# Fitting a minibinder to the helical face of a carrier domain

A surface that sets exposed leucines among acidic side chains poses a mixed chemical problem. A binder must cover the hydrocarbon while leaving nearby charges either in water or with suitable partners. The target here, a carrier domain-containing protein from Actinomycetes, presents such a surface to a 94-residue minibinder. Every structure and outcome below is computed, and none is measured.

Target sequence: MTKAPFTLDDLMDLLSEKAGLPPESRTTDPDAHFSDIGLDSLAFLSMQTELHDRFGTEMPDDDAERYTLGDIVATVSAAQSQPA

Starting binder sequence: SNVEVPASEEQKALLSIQITIYSLAIIKVFKELKRLRKEGANPKFYAQLKDVLTDLNKRRGKVKEALRKGVFSGAYTRNFFIVMRKVKLVFKNN

Co-folded model of the target and the binder:
């Protein structure tokens, strides 16, 4: 579970599996906003749930459009380095 | 069938209603997941809620794309009833 850093590719896999990300919307661009890849604030809730369950991350659920994909990866990486 | 055809105005309205109901269901499921997380109880119910949350988001996304493209097929309505029945059963069984 914590043997390797969480990557943008891992996020794309998670979004495909849990949040309904279309296959054609996968990206390698960390500067893209969450809303730019065809997902909305309700899809963001599914991502939050999974990230919380896997990594203990806490993210506000009221401003999904402000997050870039890189921001999300960084948030998870920070949680992986802090076990509490 | 999965064959997509140009949607009539009535079919577009139907897709919009499906999106609304999916969205309300997502909110209800998410609120229940948060409640169970605080209580730390009933892992079977929690897992079932996560499963239907995934289904709801996936199906709502597909209907939103269909509406944006102006297309319709019977599959959208069939999947809507399948998913909503699954959601109802998850709550009924817990």
């Amino acid at each position: 579970m914590t043997k390797a850093p969480f990557t943008l590719d891992d996020l794309m896999d998670l979004l495909s599996e849990k949040a309904g990300l279309p296959p054609e919307s996968r990206t390698t661009d960390p500067d893209a906003h969450f809303s730019d890849i065809g997902l909305d604030s309700l899809a963001f809730l599914s991502m939050q749930t999974e990230l919380h369950d896997r990594f203990g991350t806490e993210m506000p659920d009221d401003d999904a459009e402000r997050y870039t994909l890189g921001d999300i990866v960084a948030t998870v990486s920070a949680a992986q380095s802090q076990p509490a | 069938s999965n064959v997509e055809v140009p949607a009539s105005e009535e079919q577009k309205a139907l897709l919009s209603i499906q999106i609304t109901i999916y969205s309300l269901a997502i909110i209800k499921v998410f609120k229940e997941l948060k409640r169970l997380r605080k209580e730390g109880a009933n892992p079977k119910f929690y897992a079932q809620l996560k499963d239907v949350l995934t289904d709801l988001n996936k199906r709502r996304g597909k209907v939103k794309e269909a509406l944006r493209k102006g297309v319709f097929s019977g599959a959208y309505t069939r999947n809507f009833f399948i998913v909503m029945r699954k959601v109802k059963l998850v709550f009924k069984n817990n």

At the start, the binder's first helix places I27, F30 and R37 against target L42, L45 and H52, respectively. Along its second helix, Y46 hydrogen-bonds to target D53, and K50 forms salt bridges with target E50 and D53. Binder L53, T54 and N57 lie over target S46, K18 and A19, while binder R60 and K64 both pair with target D40.

Each mutant is made from, and compared with, the best binder so far, called the working design. A substitution is carried forward only if it improves predicted binding.

## Around target L42 and the acidic side chains

In the S23F mutant, the predicted interaction with the target is weakened. Serine, on the first helix, only grazes target L42, whereas phenylalanine packs against it. Covering a leucine sounds useful, so the contact alone does not explain the loss; perhaps the ring is awkward to accommodate. S23 stays.

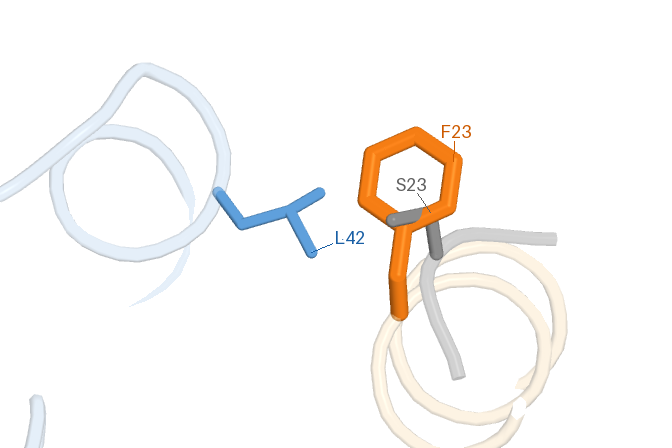
S23F beside target L42, with the old side chain in gray, the new one in orange and the target residue in blue. Each close-up shows one of several predicted models, with close polar atoms joined by dashes; some don't hold up in repeat predictions, and the text doesn't count them.

K50Y, on the binder's second helix, is predicted to weaken binding. Lysine lies against target T49 and D53 and forms salt bridges with target E50 and D53. Tyrosine touches all three and hydrogen-bonds to target E50 and the backbone of target T49 and E50. These neutral contacts probably cannot replace a positive charge between two carboxylates, and K50 is retained.

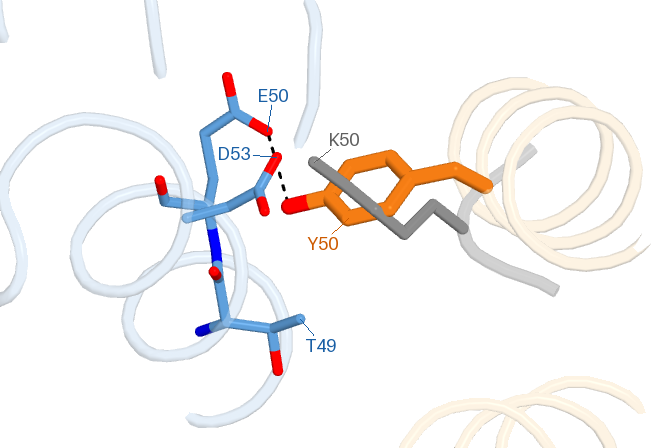
K50Y with target T49, E50 and D53.

Once A25T is in the sequence, affinity is expected to be about the same. Neither side chain at this first-helix position makes a lasting contact with the target. Elsewhere, binder F30 and K34 gain contacts with target D61, without evident benefit. The working design keeps alanine.

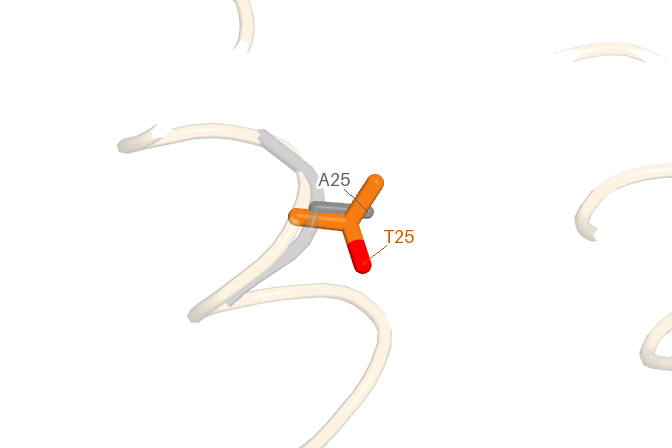
A25T, with no target residue near enough to draw.

For R60I, the computed verdict is a large loss. Arginine does two jobs, pairing with target D40 and packing against target L42. The mutant cannot be placed reliably on the target, so its contacts are unknown. A short, branched hydrocarbon offers the aspartate no partner, which may account for the damage. R60 stays.

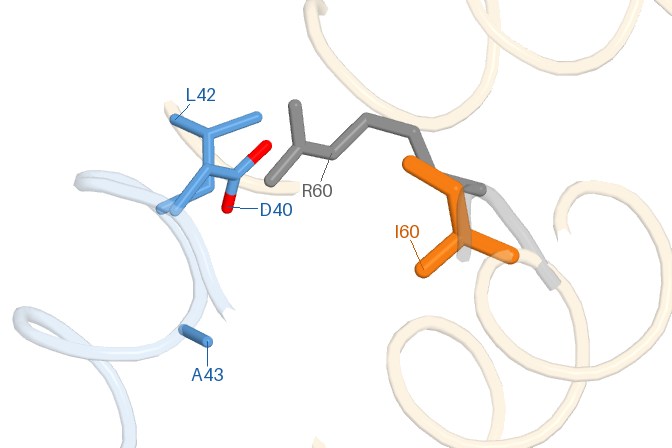
R60I with target D40, L42 and A43.

## The second helix and the target's loops

The thing to know about E65V is that it strengthens the modelled interaction. Glutamate has no steady partner, while valine rests against P22 in a target loop. The gain plausibly comes from this nonpolar contact, though removing a negative charge near an acidic target may also help. V65 enters the working design.

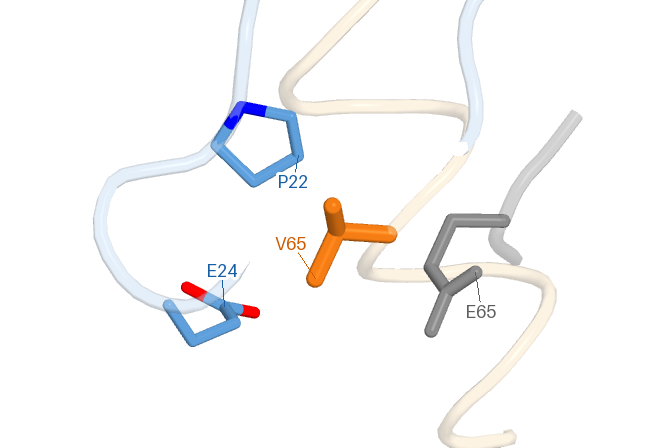
E65V with target P22 and E24.

In this model, T54A appears to leave the binder better at binding the target. In the working design, threonine hydrogen-bonds to target K18. Alanine simply packs against that lysine, and binder N57 loses its own packing there. These contacts do not readily explain a gain, but alanine's greater preference for helices might. A54 is carried forward alongside V65.

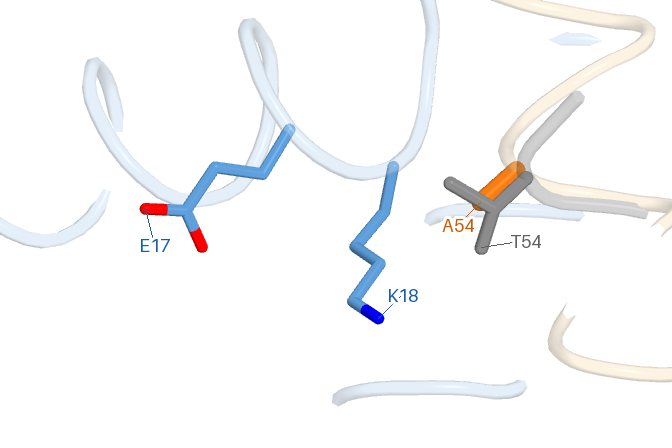
T54A with target E17 and K18.

In the K58R mutant, the predicted interaction is preserved. Lysine and arginine alike only brush G20 in the target loop, so the exchange keeps the charge and finds no new partner. K58 remains.

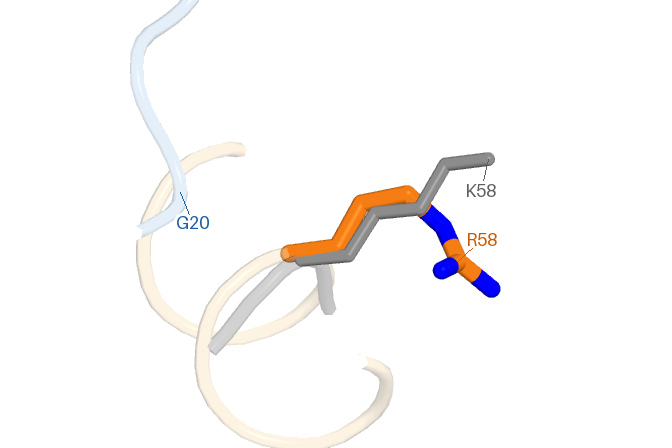
K58R beside target G20.

R60Y, an aromatic replacement in the binder, weakens predicted binding. Tyrosine packs against target D40 and L42, but a hydrogen bond to the aspartate replaces the salt bridge, and binder V65 loses contact with target P22. Keeping a polar partner for the aspartate may explain why this loss is milder than with isoleucine. The working design keeps arginine.

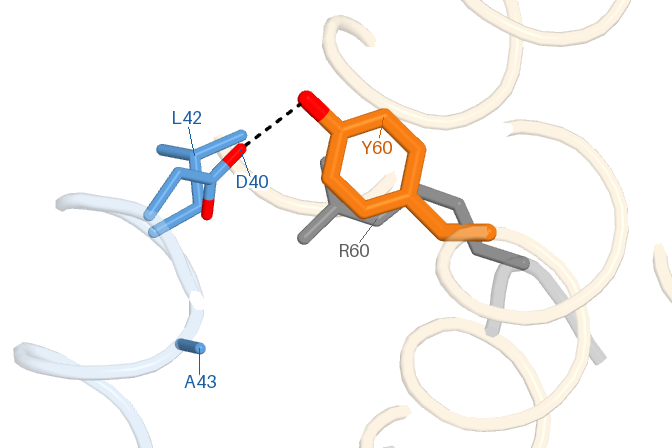
R60Y with target D40, L42 and A43.

## Binder positions 17 and 64

With I17L in the sequence, computed affinity is essentially unchanged. Neither isomer, on the first helix, holds a contact with the target. Binder A54 stops packing against target K18 at no apparent cost, which suggests that this contact is not the main source of alanine's advantage. I17 stays.

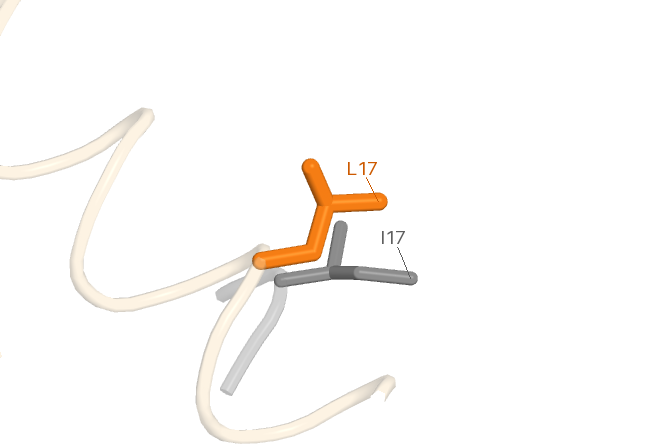
I17L, with no target residue close enough to show.

The predicted verdict on K64Y is neutral. Lysine forms a salt bridge from the second helix to target D40, and tyrosine has no stable contact at all. Binder R60 addresses the same aspartate and seems to be its more important partner, so two salt bridges to one residue need not be equally valuable. K64 is kept.

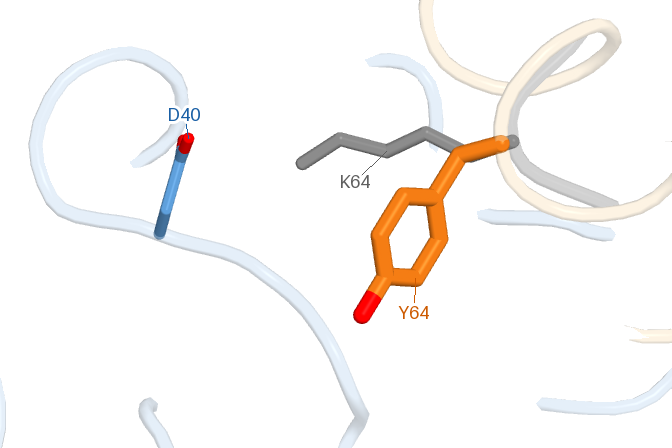
K64Y beside target D40.

## The target's leucines and the neighboring loop

The point about F30L is that it strengthens the predicted interaction. Phenylalanine, on the first helix, lies against target L45 and S46, while leucine touches only the former. Binder R37 also loses its contacts with target H52 and D53, and binder A54 its packing on target K18. Losing contacts does not explain an improvement, though the smaller side chain may let the surfaces settle together more comfortably. L30 joins A54 and V65 in the working design.

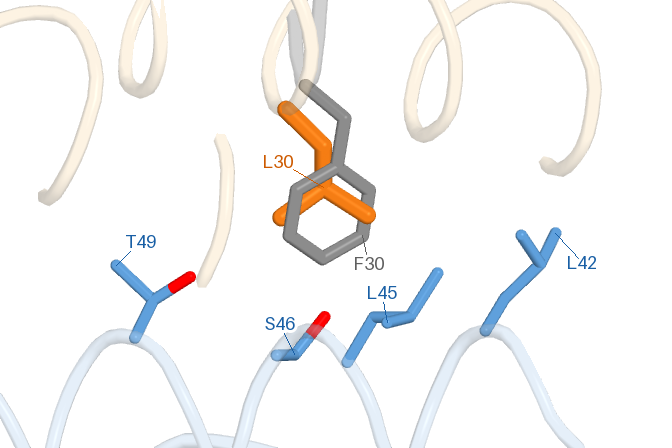
F30L with target L42, L45, S46 and T49.

As modelled, I27A leaves the binder no better or worse at binding. Isoleucine packs against target L42, whereas alanine hardly reaches it, and binder R60 loses its packing there too. This part of the cover over the leucine appears dispensable. The working design retains I27.

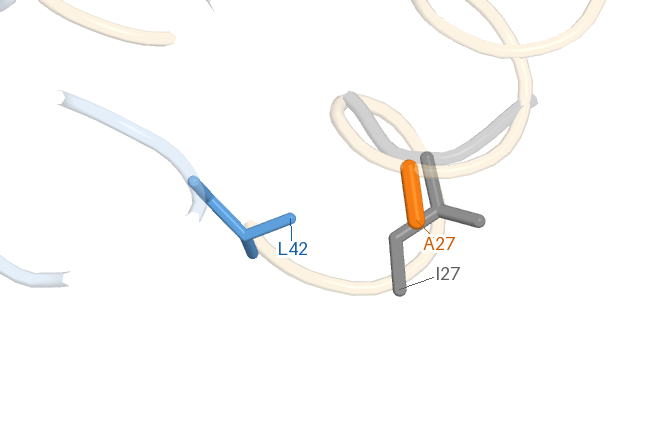
I27A beside target L42.

In the K58Y mutant, the computed interaction holds about level. Tyrosine skims target G20 just as lysine does, and binder R37 regains its contact with target H52. With lysine, arginine and tyrosine performing alike, position 58 probably contributes little. It remains lysine.

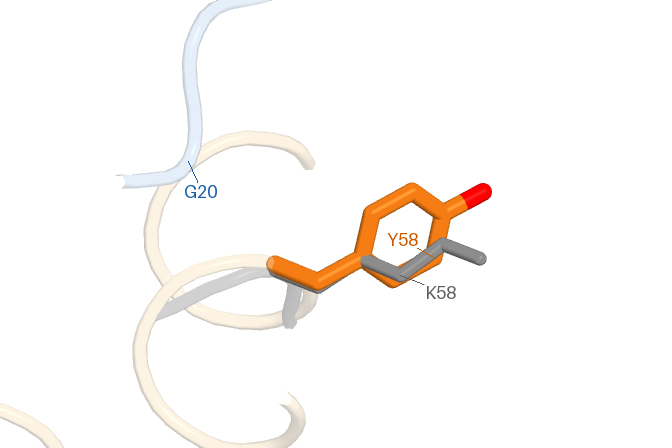
K58Y beside target G20.

L30S, a small polar substitution in the binder, is predicted to weaken binding. Serine still touches target L45, but binder L53 comes away from target S46, while binder R37 picks up target H52. Since leucine outperforms both phenylalanine and serine, the site seems to favor a nonpolar side chain of intermediate size. L30 stays.

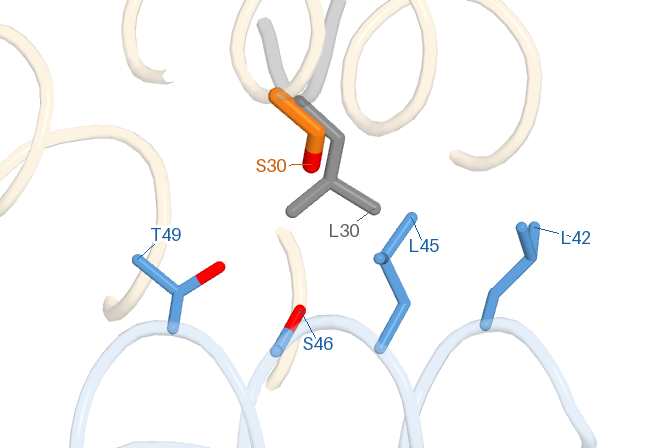
L30S with target L42, L45, S46 and T49.

## The middle of the interface and its flanks

Once N57Y is in the sequence, affinity is expected to be far lower. Asparagine links two parts of the target, hydrogen-bonding to the backbone of target K18 and to target S46 while packing against target K18 and A19. No trustworthy bound arrangement emerges for tyrosine. Its ring is probably too large to reproduce those close polar contacts, and N57 is retained.

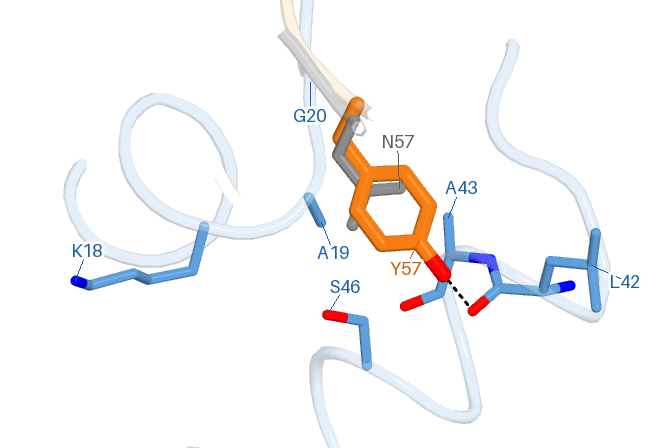
N57Y with target K18, A19, G20, L42, A43 and S46.

For F45L, the modelled verdict is neutral. Binder position 45, on the second helix, has no persistent target contact with either side chain. Binder R37 recovers its packing on target H52 and its salt bridge to target D53, again without a clear benefit. F45 stays.

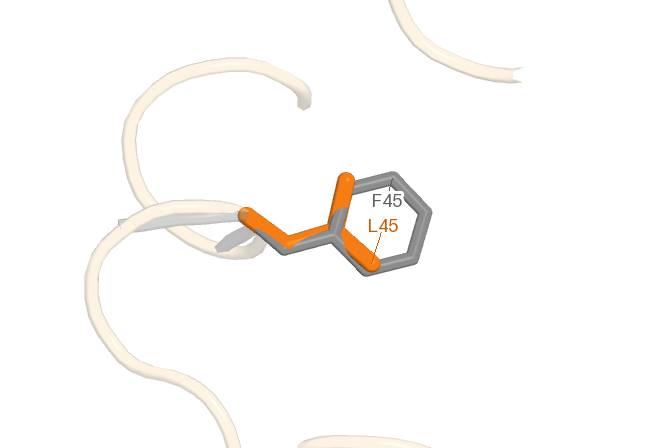
Binder substitution F45L, with no target residue near enough to draw.

What matters about N57D is that it greatly weakens the predicted interaction. Aspartate keeps none of asparagine's contacts, and the binder shifts. Binder L53 leaves target S46, and binder R60 and K64 both lose target D40. New contacts from binder L30 to target S46 and from binder K34 to target D62 do not compensate.

Aspartate is nearly the same size as asparagine, but it is negatively charged and its side chain cannot donate a hydrogen bond. Taken with the tyrosine result, this suggests that the position needs both compactness and a neutral donor. N57 remains.

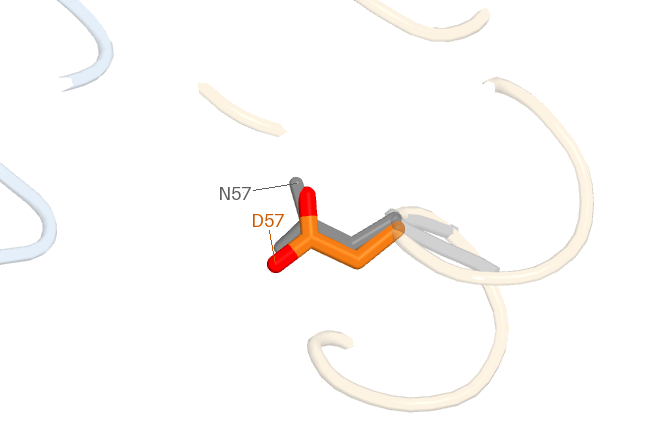
N57D, with the old binder laid onto the new pose and no target residue close enough to draw.

In this model, S23A appears to make binding neither better nor worse. Alanine, like serine, only grazes target L42 from the first helix. The hydroxyl therefore seems unnecessary, and the earlier loss with phenylalanine more likely reflects bulk. S23 is kept.

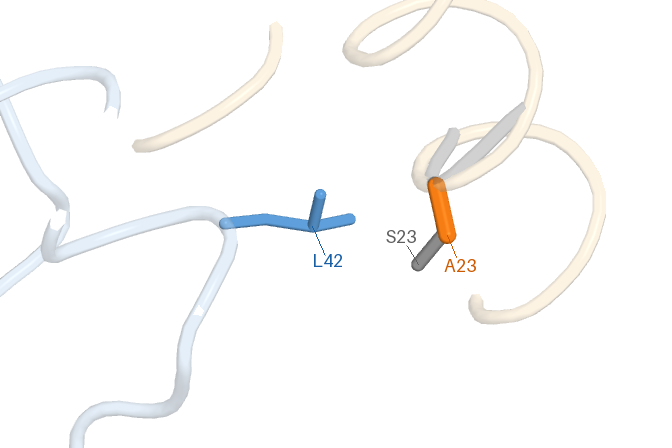
S23A beside target L42.

## What this target wants from a binder

The best design overall is F30L/T54A/E65V, which is predicted to bind far better than the starting binder and has a confidently modelled interface.

Final binder sequence: SNVEVPASEEQKALLSIQITIYSLAIIKVLKELKRLRKEGANPKFYAQLKDVLADLNKRRGKVKVALRKGVFSGAYTRNFFIVMRKVKLVFKNN

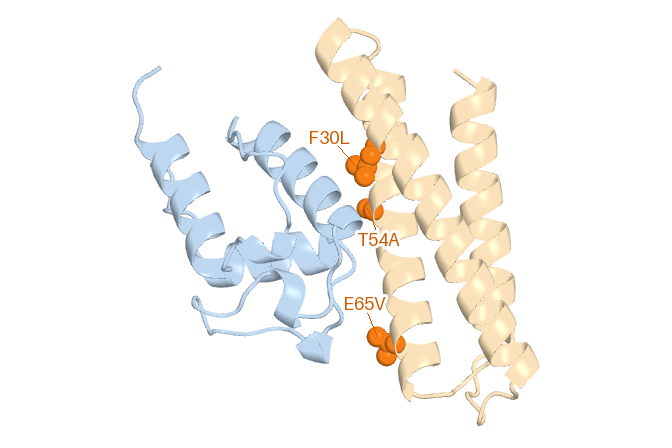
The whole final complex, with the target in pale blue, the binder in pale orange and the side chains of F30L/T54A/E65V as orange spheres.

The predictions favor specific polar partners along the binder's second helix. Position 57 wants asparagine, whose compact amide reaches both target S46 and the backbone of target K18. Position 60 wants arginine, which pairs with target D40 while covering target L42, and position 50 favors a positive charge between target E50 and D53. Binder Y46, L53 and R68 also meet target D53, S46 and E24, respectively, and binder I26 touches target L42, but no mutant tests their importance.

Around these polar contacts, the predictions favor modest nonpolar side chains: leucine at binder position 30 against target L45, valine at binder position 65 against target P22, and alanine at binder position 54. Binder positions 17, 25, 27, 45, 58 and 64 tolerate the substitutions tried.

The changes to avoid in the binder are an aromatic ring at 23 or 57, a negative charge at 57, loss of the positive charge at 50 or 60, and shrinking position 30 to serine. On this surface, predicted binding follows the size and chemistry of a few well-placed side chains more closely than it follows how many target residues they touch.